Design review: a 71-residue minibinder for a Streptomyces DUF6415 family protein

The target is a DUF6415 family natural product biosynthesis protein from Streptomyces, and the sequence used here may be one domain of it.

Target sequence: MSTSLIQEVESALYLARYEPTGERADQLRARLRERIEEFIEPASRYVDALPDNRARDVATSTVTYAGRLVTMAGPFDPVAELRLLAGSAEAVSVYAAPRDRTPRMRE

Starting binder sequence: DDEYDEAYIIPLKNNNAIFLFVSVDDEGNIWIEKVSIFKGVKFIRLNEYKGIKLKSDEELDKVIEKIKKLL

Backbone model:
């Protein structure tokens, strides 16, 4: 995971606790939405290439949820939005930059 | 930072959610690396699940159902 995304996620959790509204929080929410939007296409390509199994179903659900989150018009609770955007950006990043490992067996 | 193979987002009622990150070893075992729940505006990291080794998707599903009972 890039150091920039790690820093943004940690900042979001900090702002959600201490300063969930205001310019810094607004900028970070916008930045995290940009991250998710950036990740959707490469994550979707990776997911579409997976074998039709549970791992693909899980990945599809994760990417779908994140895509829906960024297209929703609100209103959101400002604390919940920061936390959901941060968690979703981190989750989708798993599929946008996947590890080079043997896929697990689904039994 | 840890590397993850799969990330679960499990949306629930009232804007609650479970975020679950796992890795998979060469034998196909599933290792829980991080679990967070969002209960309304509250964020809760469930550290007791980190490092748990599961042998199947069925075992993982049982853990998920147990976590859902907290919400």
């Amino acid at each position: 995971m890039s150091t920039s995304l790690i820093q943004e996620v940690e900042s979001a959790l900090y702002l959600a606790r201490y300063e969930p509204t205001g310019e810094r929080a607004d900028q970070l929410r916008a930045r995290l939405r940009e991250r998710i939007e950036e990740f959707i296409e490469p994550a979707s390509r990776y997911v579409d290439a997976l074998p039709d199994n549970r791992a693909r179903d899980v990945a599809t659900s994760t990417v779908t949820y994140a895509g829906r989150l960024v297209t929703m018009a609100g209103p959101f609770d400002p604390v919940a939005e920061l936390r959901l955007l941060a968690g979703s950006a981190e989750a989708v990043s798993v599929y946008a930059a996947p590890r080079d490992r043997t896929p697990r067996m689904r039994e | 930072d840890d590397e993850y193979d799969e990330a679960y987002i499990i949306p629930l009622k009232n804007n609650n959610a479970i975020f679950l990150f796992v890795s998979v070893d060469d034998e196909g075992n599933i290792w829980i690396e991080k679990v967070s729940i969002f209960k309304g505006v509250k964020f809760i990291r469930l550290n007791e699940y980190k490092g748990i080794k599961l042998k199947s998707d069925e075992e993982l599903d049982k853990v998920i159902e147990k976590i859902k009972k907290l919400l």

All structures and binding outcomes described here are computed, and however plausible they look, none has been measured. The starting design lays its first two strands along target helices. On binder strand 1, A7 and I9 face an apolar stretch that includes the target's T62, Y65, A91 and V94, and A7 also makes backbone hydrogen bonds to T62 and Y95. On strand 2, F19 packs against the target's L84 and G87, while F21 covers E90, A91 and V94. Around this core the target is rich in arginine. The binder's E3, D5, E6, D57 and D61 form salt bridges there, variously with R54, R99, R101, R104 and R106. At another edge, the binder's F38 and F43 lie against the target's R83. Each trial below is compared with the reference, meaning the best predicted design up to that point, and a change is carried forward only if it improves on that reference.

Trial 1 makes the substitution N15I on strand 2. Predicted affinity is essentially unchanged, so the reference stays as it was. N15 has no steady target contact, whereas I15 reaches the target's L84. One added apolar contact at the margin seems too little to matter, at least in the model.

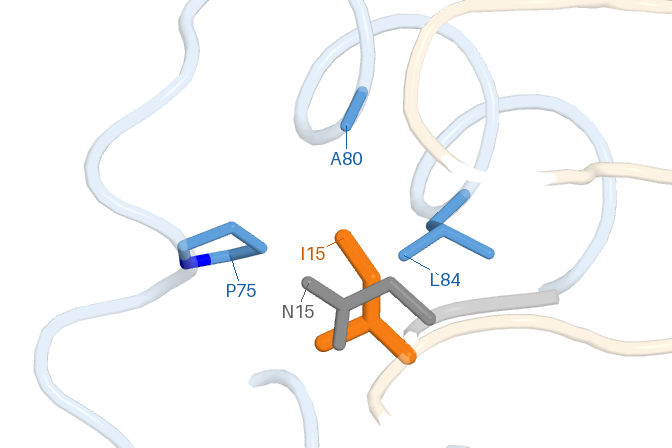
N15I near the target's P75, A80 and L84, with the old side chain gray, the new one orange and the target's residues blue. Only one of the repeated predictions is pictured each time, with dashes for its possible hydrogen bonds; the discussion ignores those that don't recur across predictions.

Trial 2 tests A7F on strand 1. The variant is a far poorer predicted binder and is not kept. A7 sits close against the target's A91 and V94 while its backbone bonds to T62 and Y95. With F7 the model finds no placement it trusts, so no new contacts can be read. The likely reason is size: phenylalanine is much bulkier than alanine, and the strand lies close to the helix here.

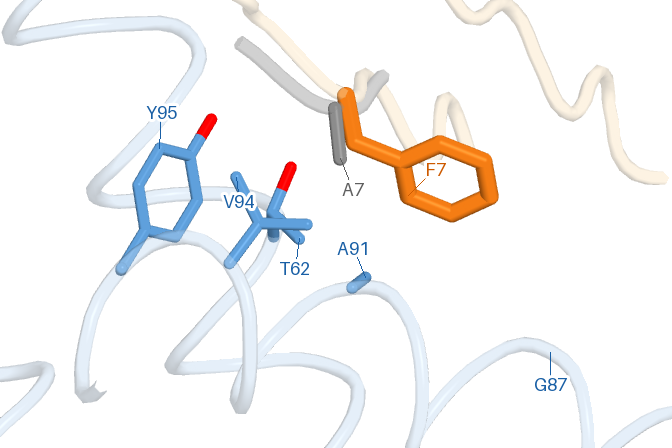
A7F beside the target's T62, G87, A91, V94 and Y95.

In trial 3 the substitution is F21K, in the middle of strand 2. By the model it is much less likely to bind, and F21 remains in the reference. The phenylalanine covers the target's E90, A91 and V94; the lysine variant has no reliable pose. A charged side chain probably suits the apolar A91 and V94 badly, and the nearby acidic E90 does not appear to make up for it.

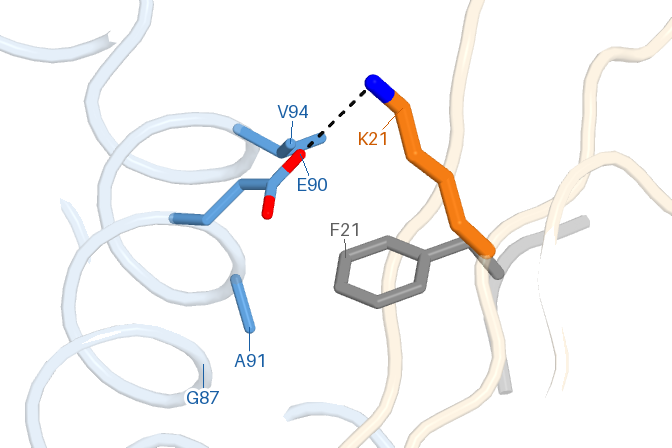
F21K facing the target's G87, E90, A91 and V94.

Trial 4 exchanges another strand 2 aromatic, F19L. Predicted affinity decreases, though not drastically, and the reference is unchanged. F19 packs on both L84 and G87 of the target, while L19 keeps only the G87 contact. Leucine offers less surface than phenylalanine, which may account for the loss.

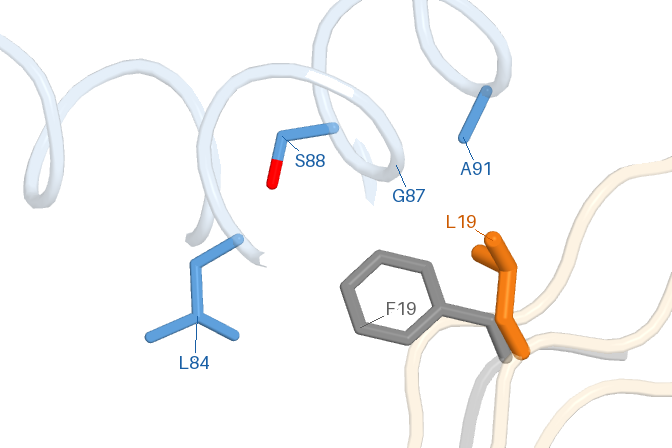
F19L with the target's L84, G87, S88 and A91.

Trial 5 turns to the far end of strand 2 with V24F. This is a better predicted binder, and it becomes the new reference. V24 touches the target's R104 and makes a backbone hydrogen bond to R101. F24 spreads over P103, R104 and R106. The larger apolar side chain probably gains by covering more of this arginine-lined loop.

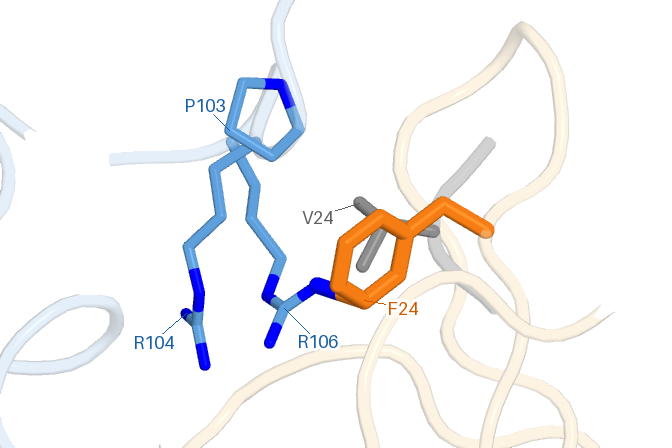
V24F against the target's P103, R104 and R106.

Trial 6 returns to strand 1 with A7N. Predicted affinity drops sharply, and A7 stays. The alanine's contacts with A91 and V94 and its backbone bonds to T62 and Y95 are as before; N7 gives no dependable pose. Asparagine is both larger than alanine and polar, and either property could be a poor match for this tight, mostly apolar spot.

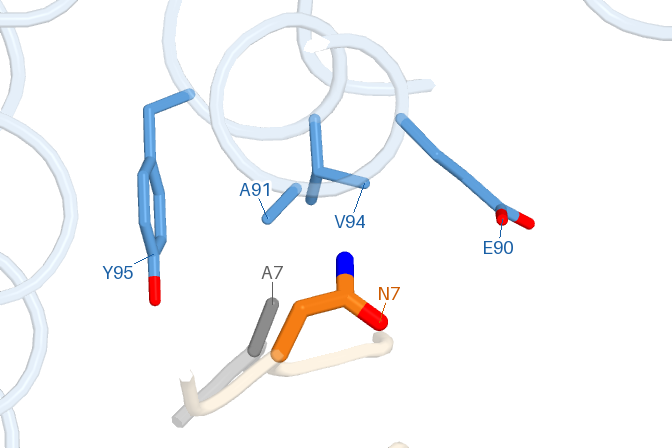
A7N near the target's E90, A91, V94 and Y95.

Trial 7 makes the substitution F43Y on strand 4. The model sees no real difference, and the reference is retained. Both side chains pack on the target's R83. Elsewhere, the binder's Y4 gains a contact with E90, and F38 exchanges A80 for R83. The added hydroxyl finds no listed partner, consistent with the flat result.

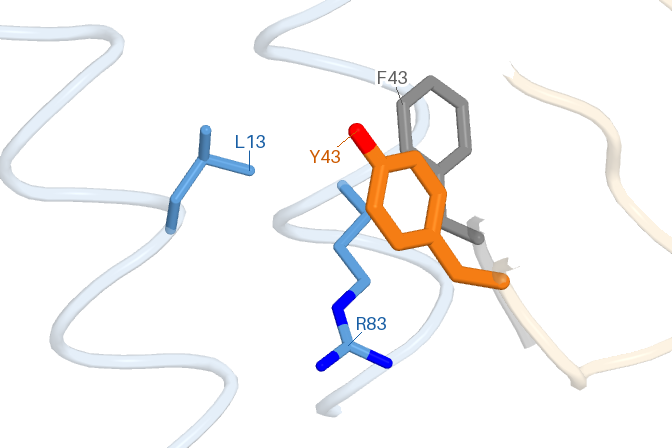
F43Y with the target's L13 and R83.

Trial 8 places leucine at the strand 1 alanine, A7L. The result is a far poorer predicted binder, so the reference does not move. Once again the contacts to A91 and V94 and the backbone bonds to T62 and Y95 give way to a variant without a credible pose. Leucine is apolar, so polarity cannot be the problem here; its extra bulk is the likelier one.

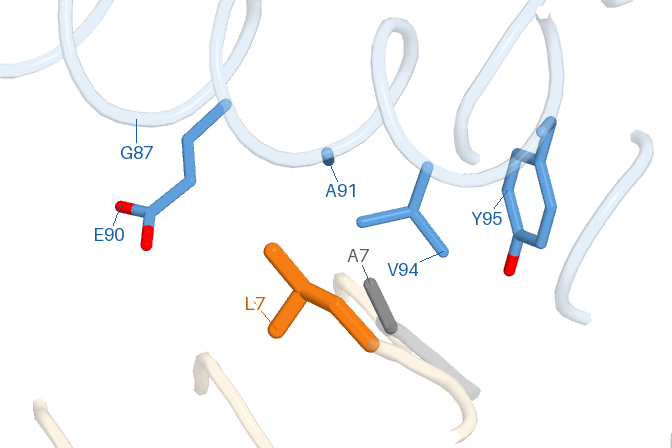
A7L beside the target's G87, E90, A91, V94 and Y95.

Trial 9 combines I9E + F21A, on strands 1 and 2. Together they make the design much less likely to bind, by the model, and neither is kept. I9 packs on the target's T62, Y65, S88 and A91, with backbone bonds to S61 and T62, and F21 packs on E90 and A91. The double variant has no trustworthy pose. It puts a charge at one apolar contact and removes most of the side chain at another, but the trial cannot say which does the greater harm.

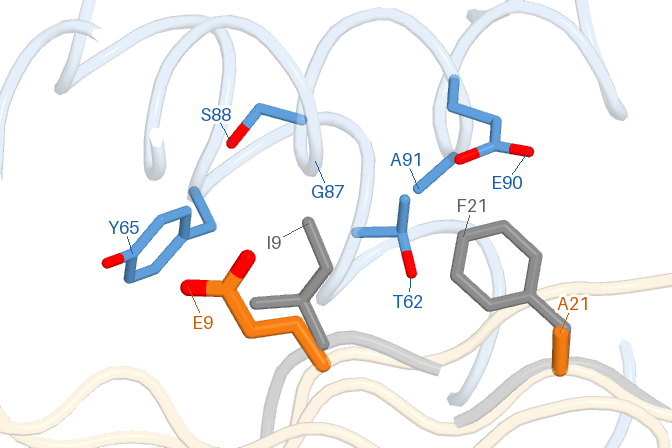
I9E + F21A laid onto the earlier design's pose, with the target's T62, Y65, G87, S88, E90 and A91.

Trial 10 pairs E6L + D61V, on strand 1 and helix 1. Predicted affinity falls heavily, and the reference keeps both acids. E6 forms a salt bridge with the target's R106, and D61 one with R54. In their place, L6 packs on Y95 and V61 hardly meets R54. The whole pose shifts: the binder's E33 picks up a salt bridge with R106, but F24 loses P103 and Y8 loses its hydrogen bond to R54. Giving up two negative charges beside arginines is a plausible cause, though the two effects are not separated.

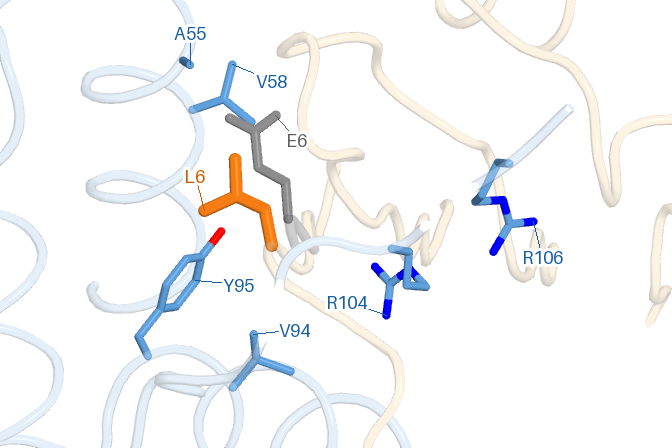
E6L near the target's A55, V58, V94, Y95, R104 and R106.

Trial 11 alters the binder's first residue, D1S. The change is predicted to bind better and is carried forward. D1 has no steady target contact, while S1 packs on V94 and forms a backbone-to-backbone hydrogen bond with A97. The binder's E3 loses its salt bridge with R99 in the process. The new contacts at the chain's start may outweigh that loss.

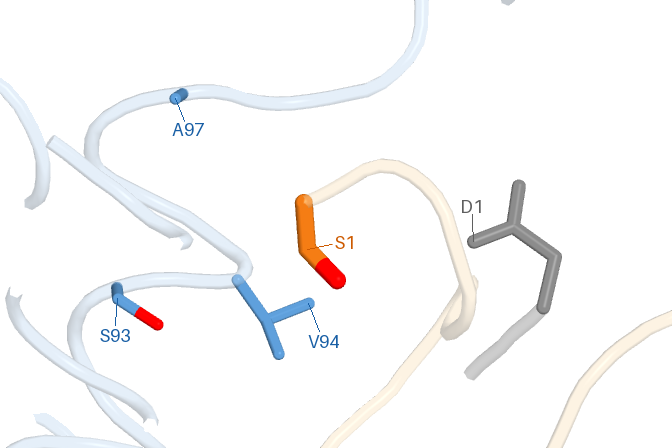
D1S beside the target's S93, V94 and A97, with the old binder laid onto the new pose.

Trial 12 makes the substitution Y4R in the loop before strand 1. It is a poorer predicted binder, and Y4 stays. Y4 packs on the target's V94, but R4 has no steady contact. S1 also loses V94 and A97, and E3 loses its backbone bond to R99. A positive side chain has little to gain beside V94 and the nearby arginines, which probably explains part of the decline.

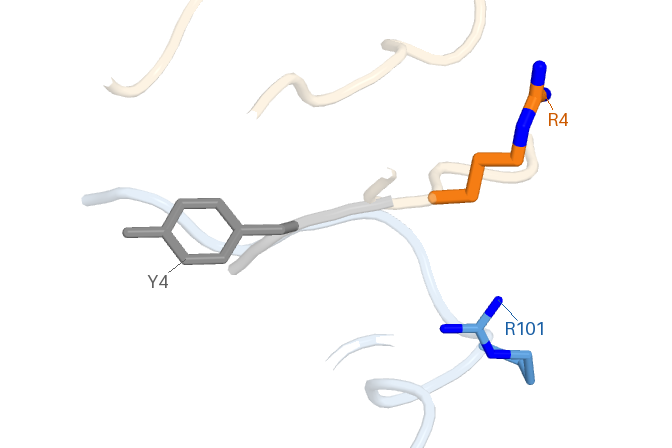
Y4R near the target's R101, with the old binder laid onto the new pose.

Trial 13 moves one residue along, with D5L. Predicted affinity decreases, and the reference is unchanged. D5 packs on R99 and forms a salt bridge with it; L5 packs on V94 instead. The same S1 and E3 contacts disappear as with Y4R. Losing a negative charge next to an arginine is the simplest explanation.

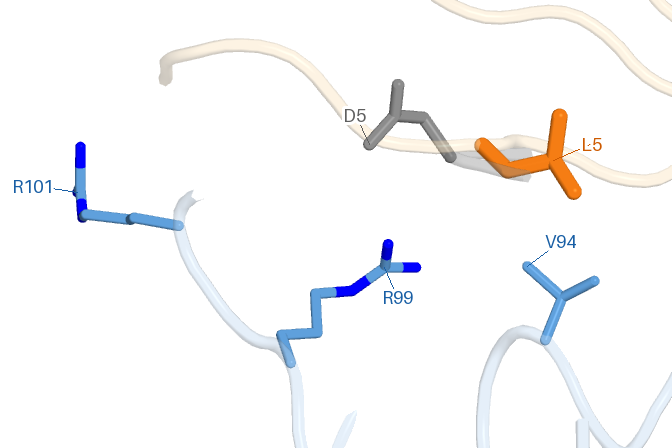
D5L with the target's V94, R99 and R101.

Trial 14 combines A17V + F43L, on strands 2 and 4. The pair is a better predicted binder, and both changes enter the reference. A17 packs on the target's Y65, whereas V17 only grazes Y65 and L84. At 43, both side chains pack on R83. The binder's F38 also gains R83, and V41 gains V79. These small shifts do not clearly explain the improvement, and credit cannot be divided between the two.

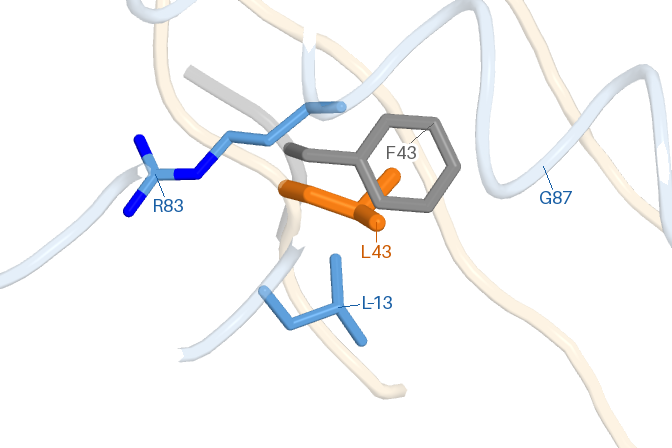
F43L beside the target's L13, R83 and G87.

Trial 15 joins A7P + F38Y, on strands 1 and 3. The model rates the pair far less likely to bind, and the reference stands. A7 has its familiar contacts with T62, A91, V94 and Y95, while F38 packs on A80, R83 and L84. The variant yields no reliable pose. Proline generally fits poorly within a strand, so A7P is a reasonable suspect, but F38Y was not tested alone.

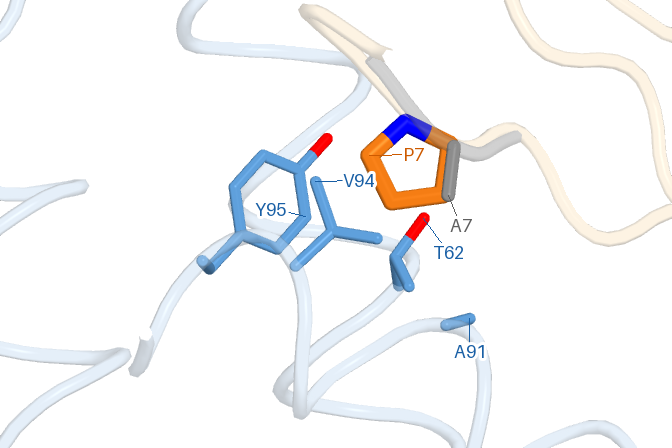
A7P near the target's T62, A91, V94 and Y95.

Trial 16 makes the substitution E27M in a binder loop. Predicted affinity barely moves, and E27 is retained. Neither side chain has a steady target contact, which fits the lack of effect.

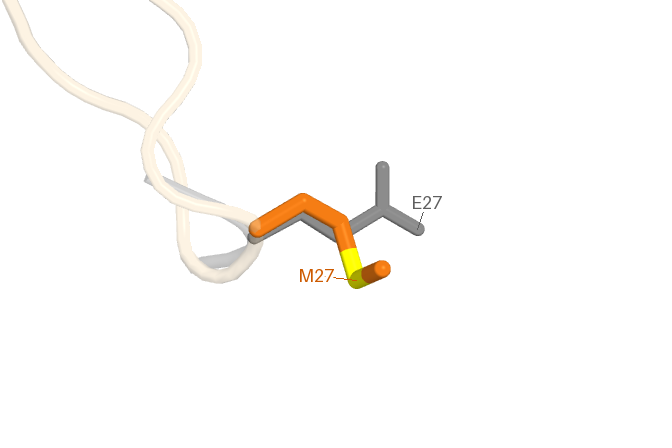
E27M in its loop, with no target residue close enough to be drawn.

Trial 17 revisits strand 2 with F19Y. This variant is predicted to bind less well, and the reference keeps F19. The tyrosine holds the contacts with L84 and G87, adds S88, and hydrogen bonds to S88 and to the backbone of L84. F38 meanwhile loses A80. The contact list does not explain the decline; a polar hydroxyl may carry a cost here that its new bonds do not repay.

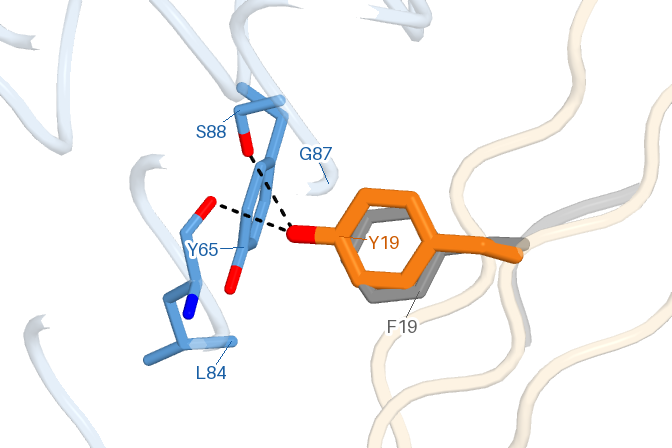
F19Y with the target's Y65, L84, G87 and S88.

Trial 18 tests F24L on strand 2. The two are about level in the model, so F24 remains. F24 packs on the target's T102 with a backbone bond to R101, while L24 packs on R104. Either sizeable apolar side chain seems to serve at this edge.

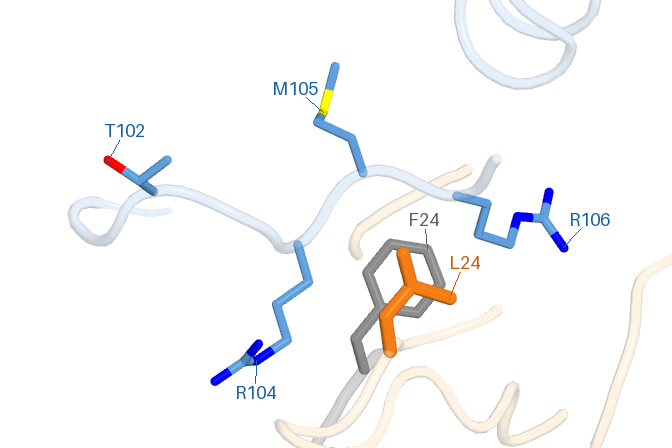
F24L near the target's T102, R104, M105 and R106.

The best design overall carries D1S, A17V, V24F and F43L, and it is predicted to bind far better than the starting design, with a confidently modelled interface.

Final binder sequence: SDEYDEAYIIPLKNNNVIFLFVSFDDEGNIWIEKVSIFKGVKLIRLNEYKGIKLKSDEELDKVIEKIKKLL

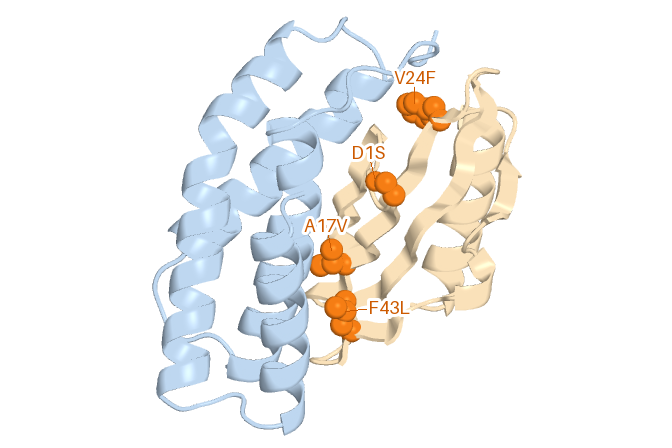
The whole final complex, with the target pale blue, the binder pale orange and the side chains that differ from the start shown as orange spheres.

For this target, the predictions favor a compact apolar core on the binder's first two strands, edged with acids. Position 7 wants alanine: phenylalanine, asparagine and leucine each fail there alone, and proline fails in a pair. Position 21 wants a large apolar side chain over A91 and V94; lysine fails alone, and alanine fails alongside I9E. Position 19 favors phenylalanine over both leucine and tyrosine, so neither apolar character nor added hydrogen bonds suffice there. I9 looks like part of the same core, though its only test came with F21A.

Around the arginines, negative charge is the safer choice. D5 is supported by its own trial, while E6 and D61 are supported only as a pair; D57, with salt bridges to R54 and R106, was never varied. Y4 is preferred to arginine beside V94. At position 24, phenylalanine improves on valine and leucine does about as well as phenylalanine, so a larger apolar group suits that edge. Serine is favored over aspartate at position 1, although its contacts are not among those listed for the final interface. Position 43 tolerates tyrosine, and leucine there is favored only together with A17V. Positions 15 and 27 offer little leverage in the changes tried. What to avoid is bulk at position 7, charge within the apolar core, and the loss of acids that face the target's arginines.